Researcher: The target is UPF0250 protein DD827_04520 from Gammaproteobacteria: MTEETENCEEDTLFEFPCEFPIKVMGADQEKLSEVLREALQQHSPECVDREFTLRPSSKGRFVGITVTITATSKPQLDAIYQALSDSKEVLVAL

The starting nanobody is: QVQLVESGGGLVQAGGTLKLSCAASGSGSVFIDMAWYRQAPGKQRELVASIDGLGVIEYADSVKGRFTISKDNAENTLYLRMNSLKPEDTAVYYCKAEVFELDDYYNYWGQGTQVTVSS

Predicted starting complex, target first:
């Protein structure tokens, strides 16, 4: 049984569950990773072990991290983004 | 998309001063690093100065003490104030930006502005 999962970010339709890419950027890779894992532990524990894709800036002073989670509701996503927004280690959350 | 437009180049006598500007369009973009590069005829393009999103500034050894890079975040404009210009500074000067958007980093270049320093 295969279920087609839609991207959640389109303005016209939210259907859960969906694969949602969370993207953050910061200056300290280890601390940024830790903040992201903690947010997942709290609000999406089934995805806490998901693989992070890292993208350093050309000079290596910044790193972007992407993790794709299975989002189950908008309140869940809002809670994750609030946790990311509360951290000084997260310079950008997309 | 980000577009970069340089201005302020021209012909100046040795010892003179010029101020280059690079206007960046694309409000809402996160600028990781902005830089001035230059390319003299027959030479490779080289870094002149850069400023990153944390305010860290780098200068090429050949321009330290003479050039000052700055950025106006409100106007999204990068500047290069060039004092004590030498004929060796003659080159096309390019603005470069590294921007974090969507899923990756993207690099953007301006078309360049000519600086000619006469002896």

Where do they meet?

Modeller: The nanobody covers a strand surface around target Met25, Gly64 and Val92, plus a loop carrying Lys59, Arg61 and Phe62. Numbering is sequential along each chain, not by antibody convention. All structures and outcomes here are computed, not measured.

Researcher: What does I32R/D33G do?

Modeller: The modelled interaction gets much weaker. In CDR1, binder Ile32 lies against target Met25 and Phe62, while Asp33 forms a salt bridge with target Lys59. The variant has no reliable pose, but adding charge at a hydrophobic patch and removing a charge pair could both hurt.

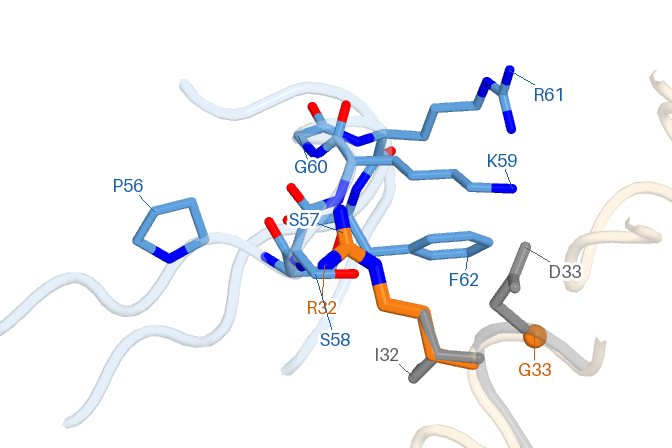
I32R/D33G laid onto the earlier pose near target Lys59 and Phe62, with old side chains gray, new ones orange and target residues blue. Throughout, dashed lines are the polar contacts of just the one model drawn; the text goes by what most predictions agree on, which may be fewer bonds.

Researcher: And V30P/D33Q/L54I?

Modeller: It weakens the modelled interaction. Binder Val30, Asp33 and Leu54 originally meet target Val92, Lys59 and Phe62, respectively. Neutral glutamine cannot keep the salt bridge, though the new placement is uncertain and no edit can be singled out.

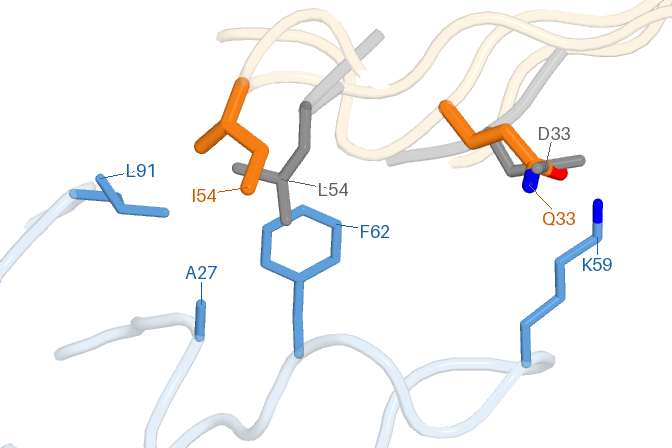
L54I and D33Q near target Lys59, Phe62 and Leu91.

Researcher: What about L54K alone?

Modeller: The modelled interaction is essentially unchanged. Lysine in this CDR2 position keeps the contact with target Phe62 and adds Ala27, perhaps because its hydrocarbon stem substitutes for leucine. The start remains the running best.

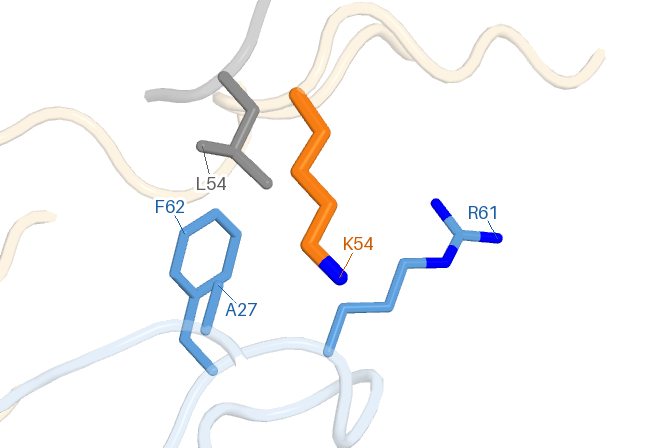
L54K beside target Ala27, Arg61 and Phe62.

Researcher: How does L54V/Y105R fare?

Modeller: The modelled interaction gets weaker. Binder Tyr105, in CDR3, rests on target Arg55, Pro56 and Ser57 and hydrogen-bonds to the target backbone at Arg55 and Gly64. The new contacts are unclear, but arginine may repel target Arg55, and valine may reach target Phe62 less well.

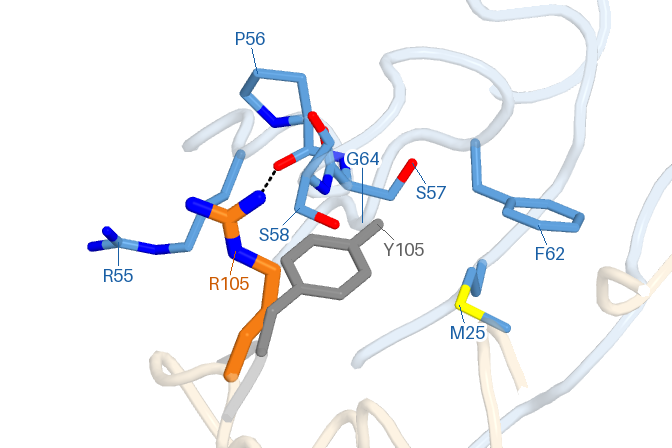
Y105R near target Arg55, Pro56, Ser57 and Gly64.

Researcher: What happens with I32E/D33E/E98H?

Modeller: This design has a weaker modelled interaction. Binder Glu98 sits against target Ser57 and Ser58, hydrogen-bonding to the latter's side chain and backbone. Histidine may disrupt that, while binder Glu32 brings charge to a nonpolar patch and Glu33 lengthens a salt-bridging side chain. Without a dependable pose, these remain guesses.

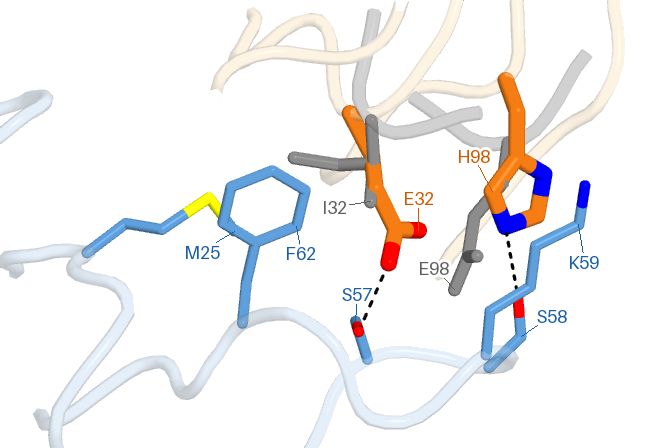
I32E and E98H near target Met25, Ser58 and Phe62.

Researcher: And E58Q/F100V?

Modeller: The modelled interaction weakens. Binder Glu58 pairs with target Lys59 and Arg61, and binder Phe100 covers target Met25, Gly64 and Val92. Losing charge or aromatic bulk could explain it, although the variant cannot be placed confidently.

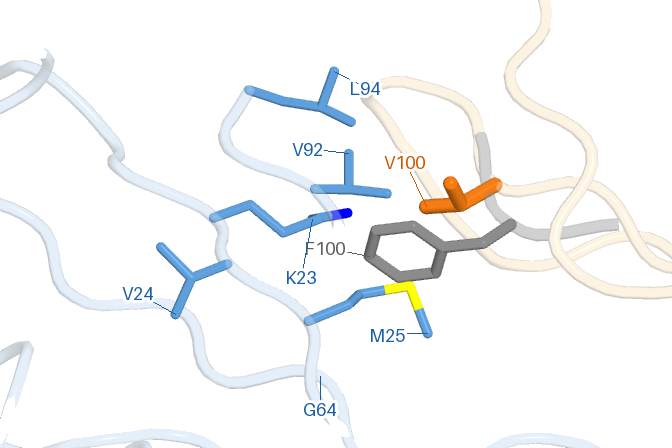
F100V near target Met25, Gly64 and Val92.

Researcher: What of F100V/D103K/Y105V?

Modeller: It also gives a weaker modelled interaction. Two well-packed binder rings shrink to valines, and binder Asp103, which grazes target Lys23, turns positive. Lost packing is plausible, but the new geometry is unresolved.

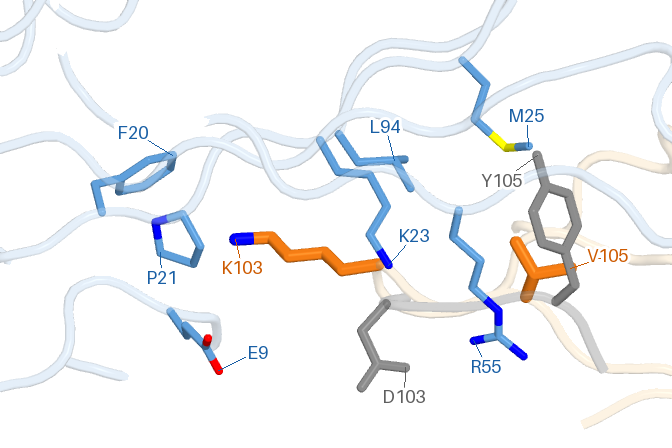
Y105V and D103K near target Lys23, Met25 and Arg55.

Researcher: How about F100Y/L102G?

Modeller: The modelled interaction gets much stronger, making this the running best. Binder Tyr100 keeps target Met25 and Gly64 but loses Val92. Binder Leu102's backbone hydrogen bond to target Lys23 gives way to faint glycine contacts, and binder Val30 gains target Met25. These contacts hardly explain so large a gain. Glycine may let CDR3 settle better, but neither edit is isolated.

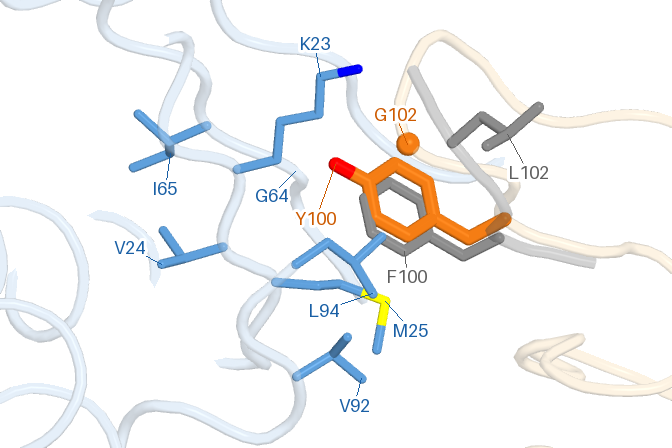
F100Y/L102G near target Lys23, Met25 and Gly64.

Researcher: What does Y105F do on that background?

Modeller: It greatly strengthens the modelled interaction and is carried forward. Phenylalanine gives up tyrosine's hydrogen bonds, keeps target Arg55, Pro56 and Ser57, and adds Met25, Phe62, Val63 and Gly64. Without its hydroxyl, the ring seems to seat more snugly. Binder Tyr100 also picks up target Val92, while binder Val30 loses target Met25.

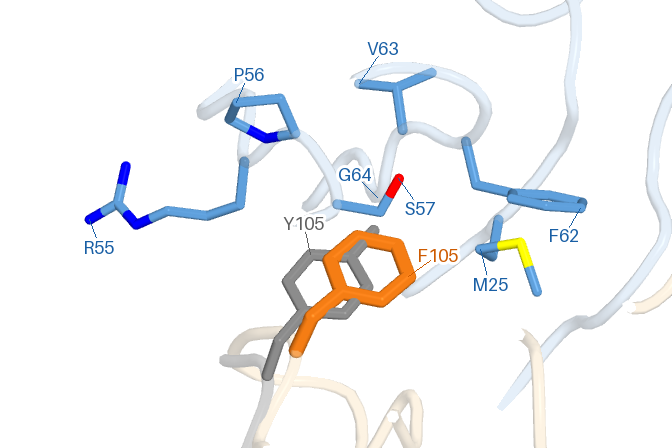
Y105F among target Met25, Arg55, Phe62 and Gly64.

Researcher: And S50D/E98L/G102E?

Modeller: The modelled interaction becomes far weaker. Leucine cannot reproduce binder Glu98's side-chain hydrogen bonding to target Ser58. The other edits replace binder Ser50, which hydrogen-bonds to target Lys59, and the flexible Gly102. No trustworthy pose shows which matters most.

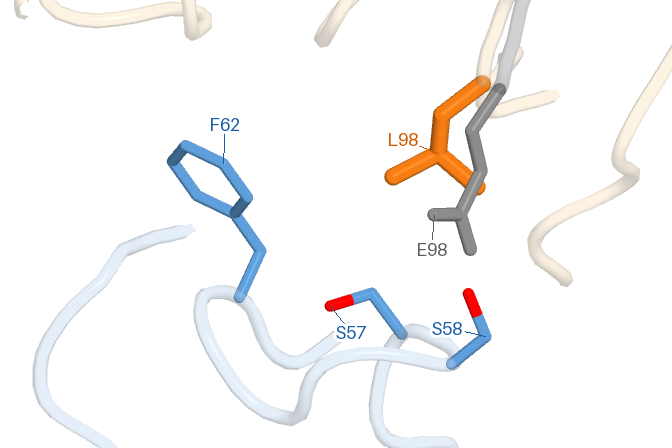
E98L near target Ser57, Ser58 and Phe62.

Researcher: What about S50R alone?

Modeller: The modelled interaction gets weaker. A hydrogen bond to target Lys59 is replaced by a positive side chain pressed against that lysine, suggesting repulsion. Binder Asp33 loses its salt bridge there, and binder Asn107 loses its hydrogen bond to target Ser58.

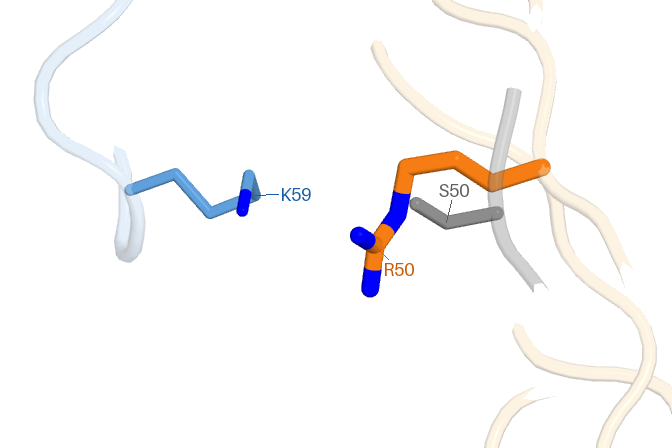
S50R beside target Lys59.

Researcher: How does I32V/G53M/V56G fare?

Modeller: The modelled interaction strengthens, and all three edits join the running best. Binder Val32 retains target Met25 and Phe62. Where binder Gly53 only brushes target Phe62, methionine lies against target Met25, Phe62 and Leu91. Binder position 56 surrenders just a marginal contact with target Arg61. Added hydrophobic packing may help, though the edits are not separated.

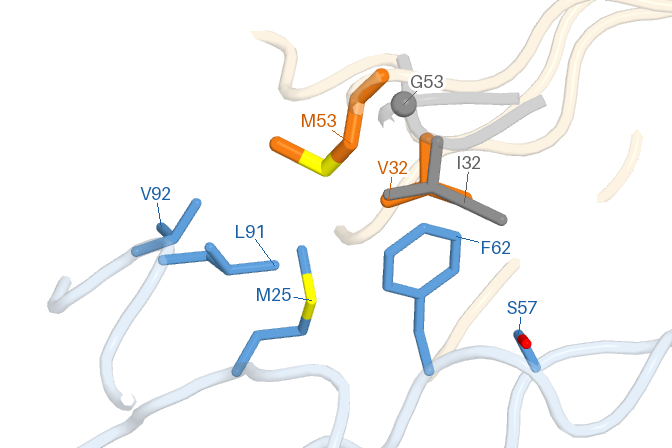
I32V and G53M near target Met25, Phe62 and Leu91.

Researcher: What happens with Y100F/F105Q?

Modeller: A much weaker modelled interaction results. In the running best, binder Tyr100 hydrogen-bonds to target Val24's backbone. Phenylalanine loses that bond and shifts toward target Arg55 and Ser57, keeping Met25. Binder Gln105 merely skims target Arg55 and Ser58, so both aromatic anchors appear disturbed.

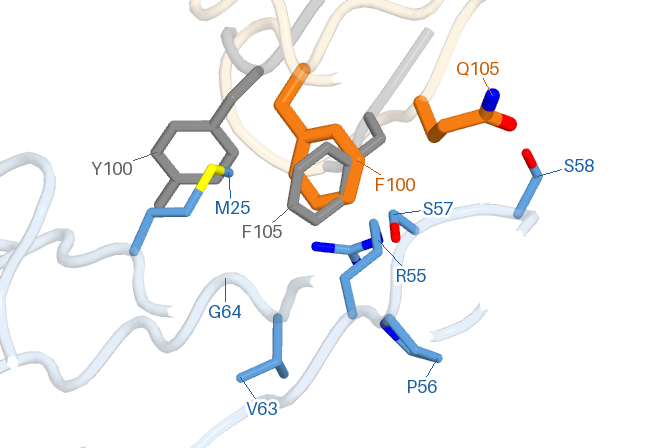
Y100F/F105Q near target Met25, Arg55 and Ser57.

Researcher: And G102Y/D103Q/F105Q?

Modeller: The modelled interaction weakens sharply. Binder Gln105 keeps only target Arg55, and binder Tyr100 loses target Val24's hydrogen bond and its packing against Gly64 and Val92. Binder Tyr102 makes little contact. Binder Gln103 gains backbone hydrogen bonds to target Lys23 and Arg55, apparently too little compensation.

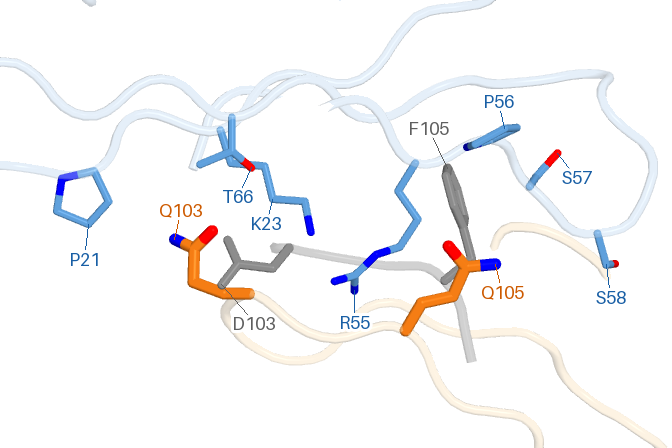
F105Q and D103Q near target Lys23, Arg55 and Ser57.

Researcher: What does V32R/E98H/D104Q do?

Modeller: It leaves the modelled interaction far weaker. Arginine replaces a nonpolar partner of target Met25 and Phe62, histidine replaces a hydrogen-bond partner of target Ser58, and glutamine removes the charge paired with target Arg55. Each could contribute, but the pose is uncertain.

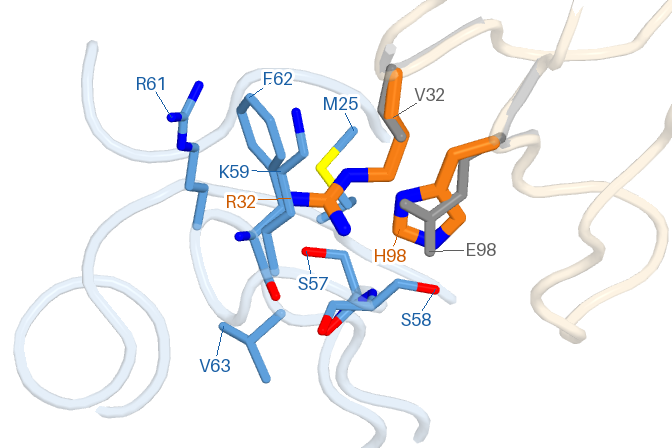
V32R and E98H laid onto the earlier pose near target Met25, Ser58 and Phe62.

Researcher: How about V32L/D103W/F105L?

Modeller: The modelled interaction gets much weaker. Binder Leu32 preserves valine's contacts, and Trp103 gains packing against target Lys23 and Thr66. However, binder Leu105 reaches only target Arg55 and Ser57, and binder Tyr100 and Asn107 lose their hydrogen bonds. Hydrophobicity alone may not replace a flat ring.

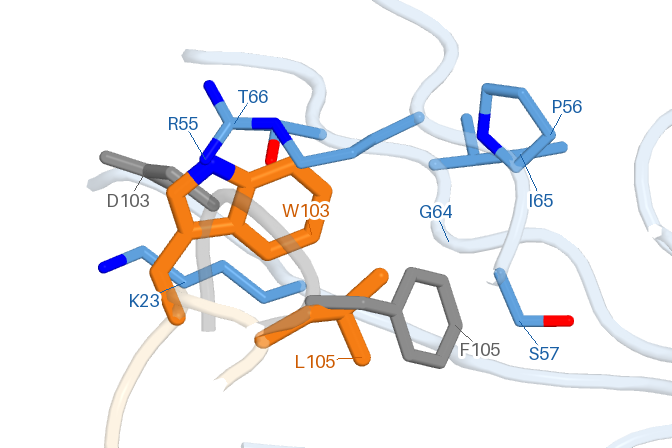
F105L and D103W near target Lys23, Arg55, Ser57 and Thr66.

Researcher: Which design is best overall?

Modeller: The one carrying I32V/G53M/V56G/F100Y/L102G/Y105F, with a confidently predicted interface and a far stronger modelled interaction than the start: QVQLVESGGGLVQAGGTLKLSCAASGSGSVFVDMAWYRQAPGKQRELVASIDMLGGIEYADSVKGRFTISKDNAENTLYLRMNSLKPEDTAVYYCKAEVYEGDDFYNYWGQGTQVTVSS

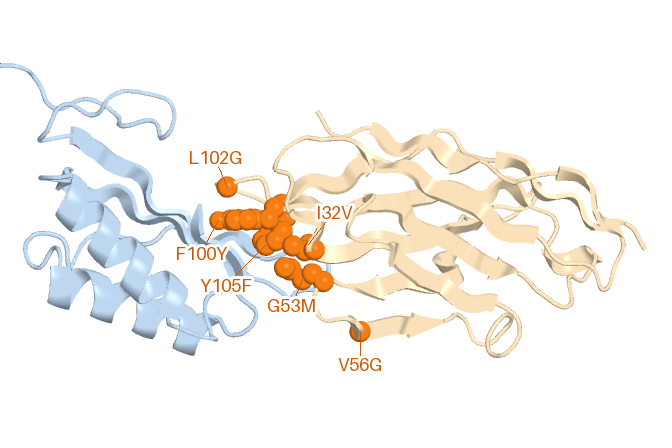
The whole complex, target pale blue and binder pale orange, with side chains that differ from the start as orange spheres.

Researcher: What does this target want from a binder?

Modeller: The predictions favor nonpolar cover over target Met25 and Phe62. On the binder, that means phenylalanine at 105, the clearest single-edit gain, supported by valine or isoleucine at 32. Binder Tyr100, Gly102 and Met53 are favored within combined edits, while position 54 tolerates lysine.

Around that core, the predictions favor acidic or hydrogen-bonding partners: binder Asp33, Ser50 and Glu58 for target Lys59, Asp52 for target Arg61, Asp104 for target Arg55, and Glu98 and Asn107 for target Ser58. They disfavor arginine at binder position 50 and, judging from combined edits, charge at 32, replacing Glu98, or losing the rings at 100 and 105.